Edits to a nanobody against a Priunavirus receiver domain protein

The target was the cyclic-phosphate processing Receiver domain-containing protein from Priunavirus.

Target sequence: MIKDKVLLWVDDERLPMNFLTELNHFKKILVAQDSKSAMMFIDRDKELITHIHLDNDLGEQVEGRDIFNTVEAMVFFEEFPALESITVHTSNPAAAESMMSAKKFLADMGVTLTRVHY

Starting nanobody, numbered sequentially along the chain: DVQLVESGGGLVQPGGSLRLSCAASGDTSPALLNGWYRQAPGKQRELVATIDSGGTINYADSVKGRFTISRDNAKNTVYLQMNSLRPEDTAVYYCNALKFRHEGELYNYWGQGTLVTVSS

Folding the sequences together gives this model.
Amino acid sequence: MIKDKVLLWVDDERLPMNFLTELNHFKKILVAQDSKSAMMFIDRDKELITHIHLDNDLGEQVEGRDIFNTVEAMVFFEEFPALESITVHTSNPAAAESMMSAKKFLADMGVTLTRVHY
Amino acid sequence: DVQLVESGGGLVQPGGSLRLSCAASGDTSPALLNGWYRQAPGKQRELVATIDSGGTINYADSVKGRFTISRDNAKNTVYLQMNSLRPEDTAVYYCNALKFRHEGELYNYWGQGTLVTVSS
């Protein structure tokens, strides 16, 4: 079944058009530049979001890995039914190791986890 | 909301030229990215050209030097000048706009397409 793709882009500095070449694949793109916006979009659109891009350093006390941990818990409780993919960006090795440790669990739930460098 | 309407398609001989237009109506605030895509029968839709809000332009390799994208913000219209047309350029051409509908929410808007046929 073909379904609409919705990207949640969580990054306080970067915009998706500067880093992705195939934005036309998404029906809509939710651009969250802070954790409050990210959690609002997640709460509102968890039934629709298919792709998440997540930067760890958001310039605030709440970090991308805190959002990632929430998303991981939601996947475990089957509260994120449309999610296909999470892409994480971080230059912080500890954050990367922490988030990437969930790769097998997420794959078992049908969610691909990838780390990217910019 | 935004509606995009393509025009300018038609039948043309190889080596000929066509100019496609994409007129926007509704919310006419500037798009972050405008583009032209094409889809030949039985193939996936492919990028032809883009122009962003700052005027940065990108072309697919297959059309570089032959096609020119441009934008007239006063008319809310994006153009694709297609020169030196070849049979492999035959496709339905779609215009696209990526723009905010609400704060933080970007939507991809698509036109219904205009057919370009390059045939002797």

All structures and binding effects described here were predicted by computation, and none was measured experimentally.

The first trial made four edits to the binder: L33→R, T56→I, H102→A and Y107→E. Of the old residues, only Y107 in CDR3 had a steady contact, resting against target K28. The variant was predicted to bind more tightly than the starting design, and all four edits were carried forward. E107 formed a salt bridge with target K27, R33 grazed target M17, and I56 and A102 made no lasting contact. Binder L32 and L106 lost their packing on target M17 and V31, respectively. Placing a carboxylate beside two lysines plausibly helped, although no edit was isolated.

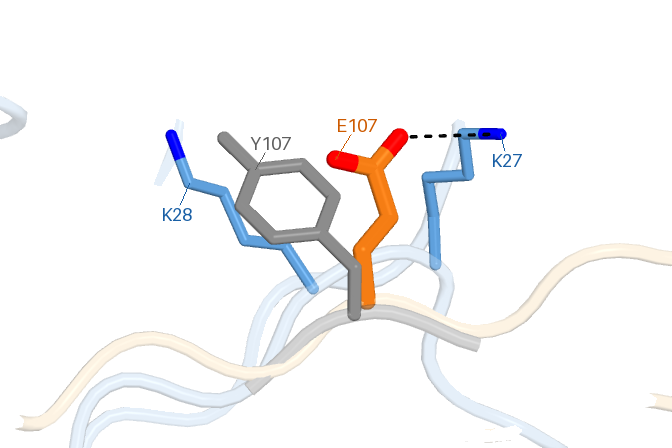
Binder Y107→E beside target K27 and K28, with the old side chain in gray, the new one in orange and target residues in blue. Here and below, any dashes link polar atoms that lie close in one sampled model; the discussion ignores those that don't recur across predictions.

The second trial, N108→I, replaced a CDR3 asparagine that hydrogen-bonded to the backbone of target L23 and F26 and paired its own backbone with that of target K27. This variant was predicted to bind much more weakly than the best design so far and was set aside. It could not be placed reliably on the target. Isoleucine has no side-chain amide, so it probably left those target backbone groups without a partner.

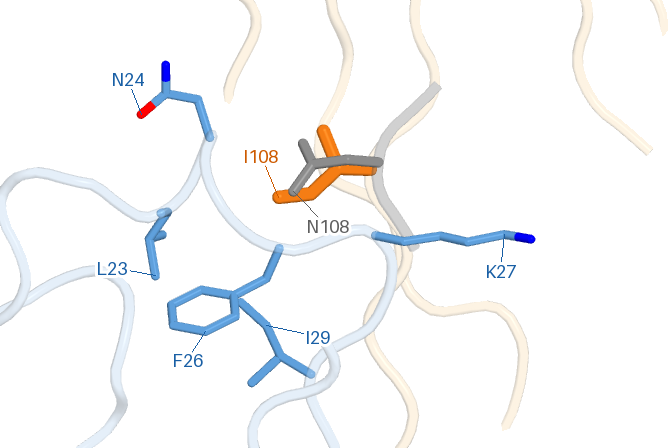
Binder N108→I with target L23, N24, F26, K27 and I29.

The third trial combined E105→W and E107→D. Binder E105 had lain against target L30 and F41 and formed a salt bridge with target R44, while E107 paired with target K27. The result was predicted to bind much more weakly, and neither edit was kept. No dependable pose emerged. Tryptophan removed a charge and aspartate shortened the reach of another, and either could have been responsible.

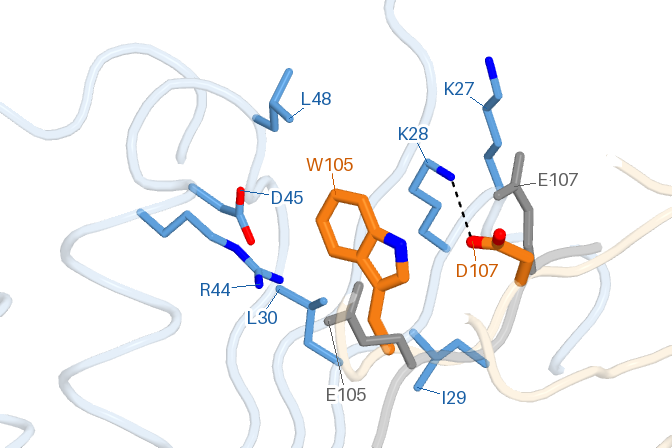
Binder E105→W and E107→D with target residues including K27, K28, L30 and R44.

In the fourth trial, N108→K exchanged the asparagine bonded to the backbone of target L23, F26 and K27 for lysine. Predicted to bind much more weakly, the variant was dropped. Its position on the target was uncertain. Since both a nonpolar residue and a long, charged hydrogen-bond donor fared poorly, the site appeared to suit a short, neutral amide.

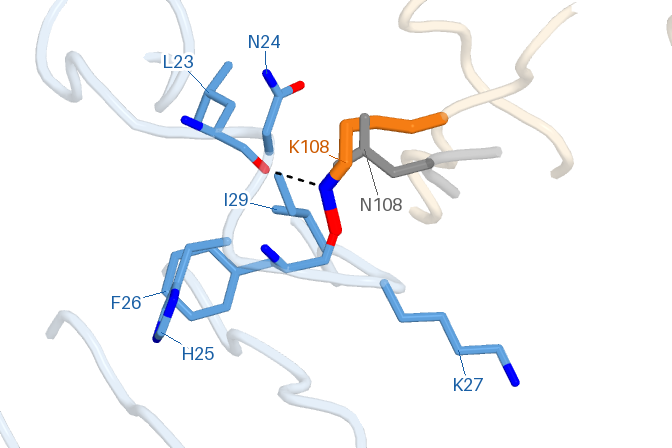
Binder N108→K with target residues including L23, N24, F26 and K27.

The fifth trial, L106→D, altered a CDR3 leucine that both packed against target I29 and shared a backbone hydrogen bond with it. The design was predicted to bind much more weakly, so leucine stayed. D106 preserved the backbone bond but lost the packing, while binder N108 added a hydrogen bond involving the backbone at target K27. The likely cost was exchanging a hydrophobic contact for a charge beside a nonpolar surface.

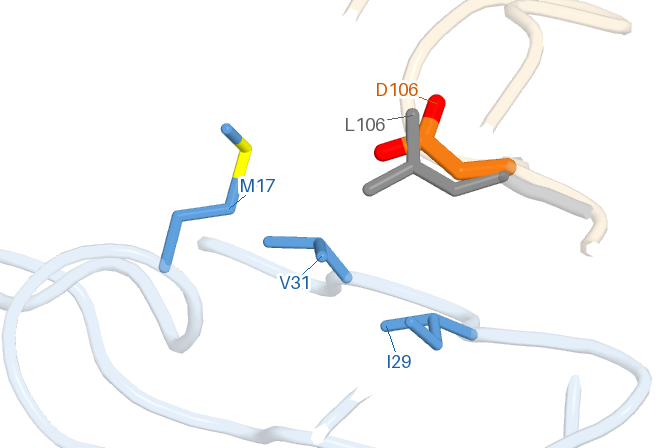
Binder L106→D with target M17, I29 and V31.

The sixth trial introduced R101→M and E103→P in CDR3, where R101 had no steady contact and E103 only brushed target F41. This pair was predicted to bind more tightly and became part of the best design so far. M101 and P103 touched no more than their predecessors had. Binder E105 gained packing on target K28, and E107 left target K27, pairing instead with K28. Proline may have stiffened the loop in a useful shape, but contacts at the edited positions did not explain the gain.

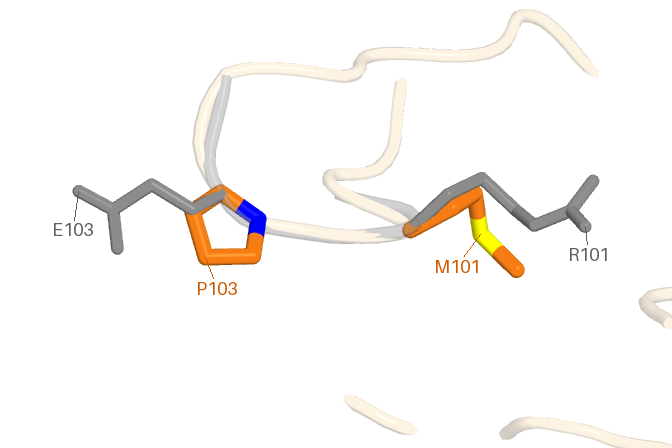
Binder E103→P and R101→M, with no target residue near enough to be drawn.

The seventh trial made R33→K, L98→M, G104→S and L106→N. Binder R33 had grazed target M17 and L23, and L98 had rested on that same L23. G104 and L106 had formed backbone bonds with target V31 and I29, respectively, with L106 also packing there. The combination was predicted to bind much more weakly and was discarded. No reliable complex was obtained. A polar residue at 106 was a reasonable suspect, given the fifth trial, though the other edits could have contributed.

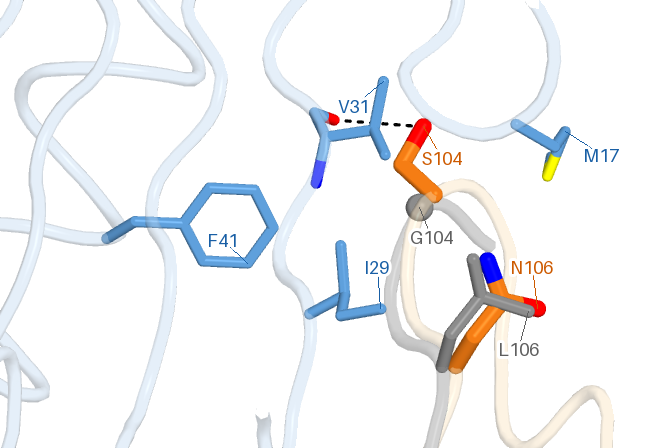
Binder G104→S and L106→N with target M17, I29, V31 and F41.

The eighth trial paired E107→D with Y109→T. Binder E107 had packed against target K28 and formed a salt bridge with it, whereas Y109 had no stable partner. The variant was predicted to bind more weakly and was not retained. D107 only skimmed target K27 and K28, and binder E105 lost its packing on K28. Aspartate, one methylene shorter, perhaps could not reach the lysine well, although an effect of T109 was not excluded.

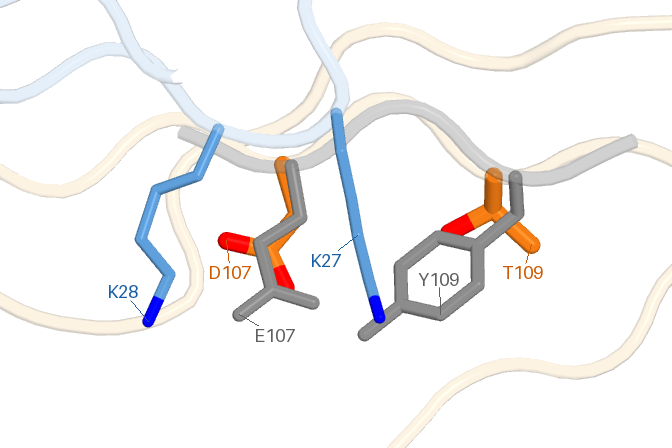
Binder E107→D and Y109→T with target K27 and K28.

The ninth trial comprised L32→F, L98→I, P103→R and L106→M. Binder L32 and P103 had lightly touched target M17 and F41, while L98 and L106 sat against target L23 and I29. Together the edits gave a design predicted to bind much more weakly, and none was kept. F32 and M106 both packed on target M17, the contacts with L23 and I29 survived, and binder N108 gained packing on target F26. However, binder E105 lost its packing and salt bridge with target K28. That loss, or the removal of proline, may have outweighed the added hydrophobic contact.

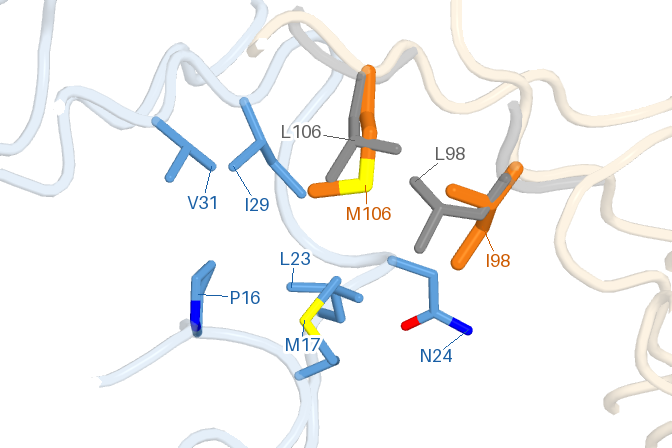
Binder L106→M and L98→I with target residues including M17, L23, I29 and V31.

The tenth trial made R33→M, E105→D, L106→A and N108→K. R33 had made only glancing contacts, but E105 had engaged target K28, L30, F41 and R44, L106 had held target I29, and N108 had met target L23, N24, F26 and K27. The variant was predicted to bind much more weakly and was abandoned. D105 retained both salt bridges but packed only on target L30, and A106 kept only its backbone bond. K108 still held target K27 but bonded to the backbone of N24 instead of L23 and F26. Binder M33 gained packing on target N24 as W110 lost it, and binder F100 reached target V31. The salt bridges and new contacts seemed unable to replace the original side-chain fit.

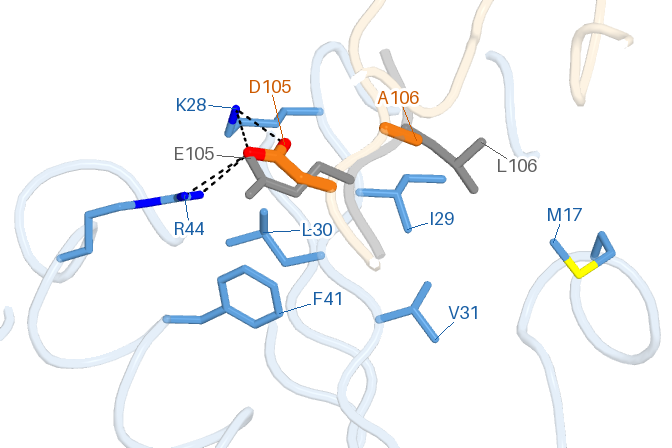
Binder E105→D and L106→A with target residues including K28, I29, L30, F41 and R44.

The eleventh trial brought together R33→F, E105→D, L106→W and E107→Q. It altered the light contact with target M17 and L23, the leucine on target I29, and the two glutamates that between them paired with target K28 and R44. This design was predicted to bind much more weakly and went no further. Without a trustworthy pose, crowding by tryptophan and poorer charge pairing remained only possible explanations.

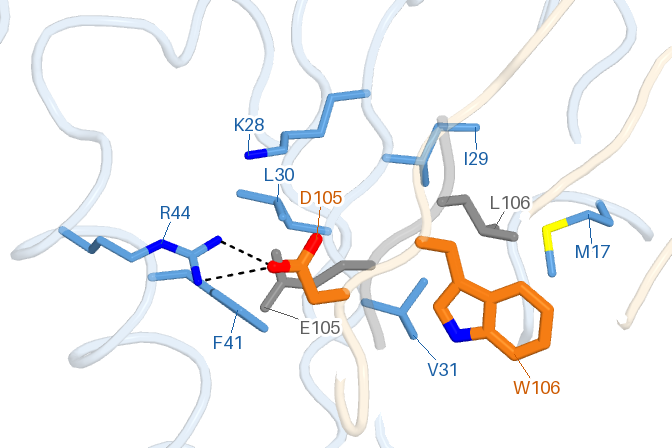
Binder E105→D and L106→W with target residues including K28, I29, V31 and R44.

The twelfth trial, K99→L, changed a CDR3 residue with no steady target contact. The variant was predicted to bind about as tightly as the best design so far, which stayed unchanged. L99 also found no partner, and binder E105 lost its packing on target K28, suggesting that this packing mattered little by itself.

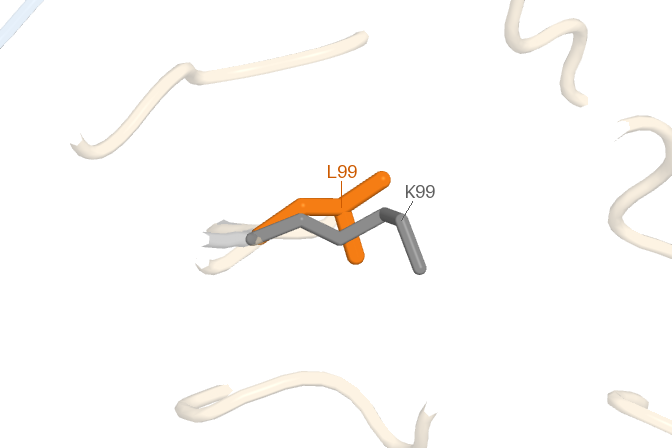
Binder K99→L, with no target residue near enough to be drawn.

In the thirteenth trial, P103→I and G104→S replaced the proline that brushed target F41 and the glycine bonded to the backbone of target V31. The pair was predicted to bind more weakly and was not adopted. I103 had no steady contact, while S104 kept the backbone bond and added packing on V31. Proline and glycine both have unusual backbone preferences, so the cost may have lain in loop shape.

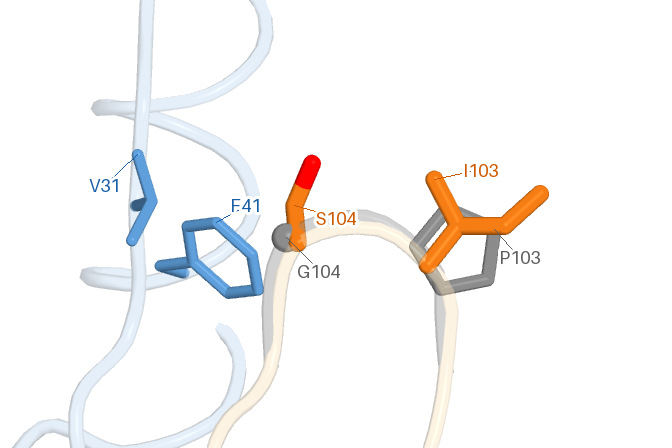
Binder G104→S and P103→I with target V31 and F41.

The fourteenth trial, F100→E, replaced a CDR3 phenylalanine that made no lasting contact. Predicted to bind more tightly, this variant became the best design so far. E100 made no steady contact either, but binder L106 regained packing on target V31, while E105 lost its packing on target K28. The benefit was presumably indirect, perhaps through a small shift in how the loop sat.

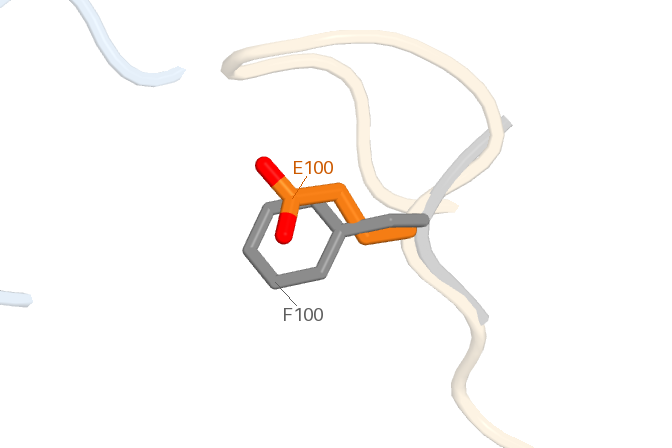
Binder F100→E, with no target residue near enough to be drawn.

The fifteenth trial made L98→K, P103→L, L106→S and E107→I. Binder L98 had grazed target L23 and I29, and P103 target F41, while L106 packed against target I29 and V31, and E107 against target K28. The variant was predicted to bind much more weakly and was rejected. It had no convincing placement. Losing the leucine at 106 was again a plausible cause, but it could not be separated from the other edits.

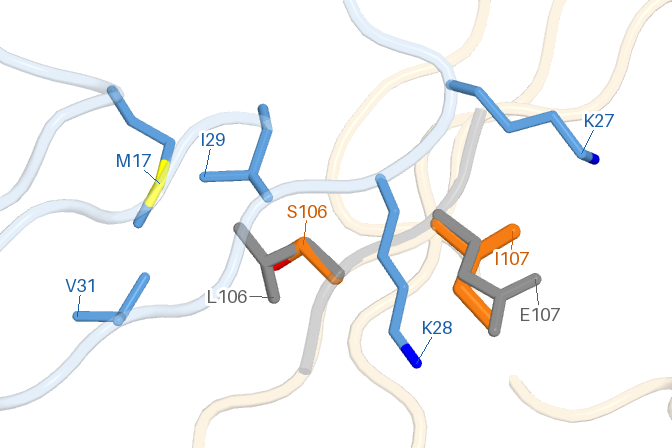
Binder L106→S and E107→I, laid onto the earlier design's pose, with target M17, K27, K28, I29 and V31.

The sixteenth trial combined T28→I in the binder's CDR1 with K99→L, at positions without steady target contacts. The design was predicted to bind about equally tightly, and the edits were not taken up. Neither new residue engaged the target, which fitted the neutral outcome, although binder N108 gained packing on target N24.

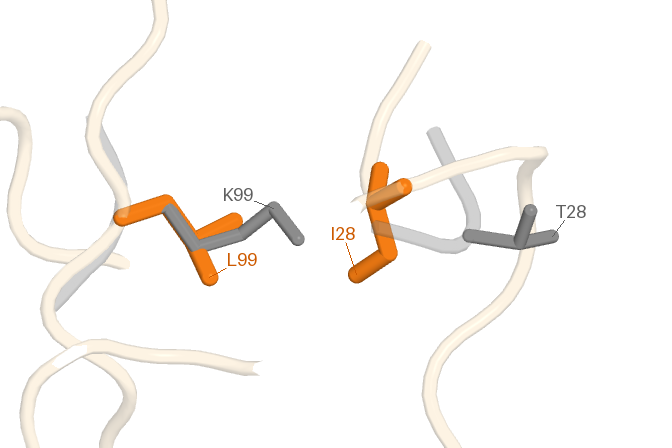
Binder T28→I and K99→L, with no target residue near enough to be drawn.

The best design overall came from the fourteenth trial and carried L33→R, T56→I, F100→E, R101→M, H102→A, E103→P and Y107→E. It was predicted to bind much more tightly than the starting nanobody, and its interface was modelled with confidence.

Final sequence: DVQLVESGGGLVQPGGSLRLSCAASGDTSPALRNGWYRQAPGKQRELVATIDSGGIINYADSVKGRFTISRDNAKNTVYLQMNSLRPEDTAVYYCNALKEMAPGELENYWGQGTLVTVSS

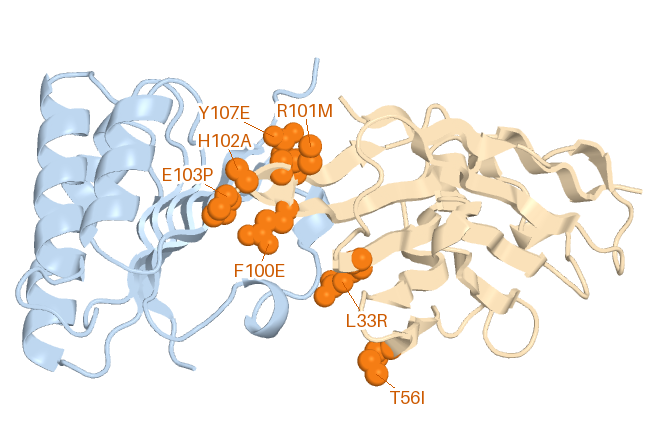
The whole final complex, with the target in pale blue, the binder in pale orange and side chains that differ from the start as orange spheres.

The predictions favored an interface carried by binder residues 104 to 108, with backbone hydrogen bonds to target V31, I29 and K27. Single edits gave the clearest support to a hydrophobic leucine at 106, against target I29 and V31, and to asparagine at 108, bonded to the backbone of target L23 and F26. Combined edits suggested, less certainly, proline and glycine at 103 and 104, and long acidic side chains at 105 and 107. Binder E105 paired with target K28 and R44 while lying on L30 and F41, and E107 sat beside target K28. Framework Y37 and W110 packed on target N24 but were never varied. Outside the direct contacts, glutamate was preferred to phenylalanine at binder position 100. The predictions disfavored replacing L106 or N108, and designs that shortened the interface glutamates or removed G104 also fared poorly, even when they gained contacts elsewhere.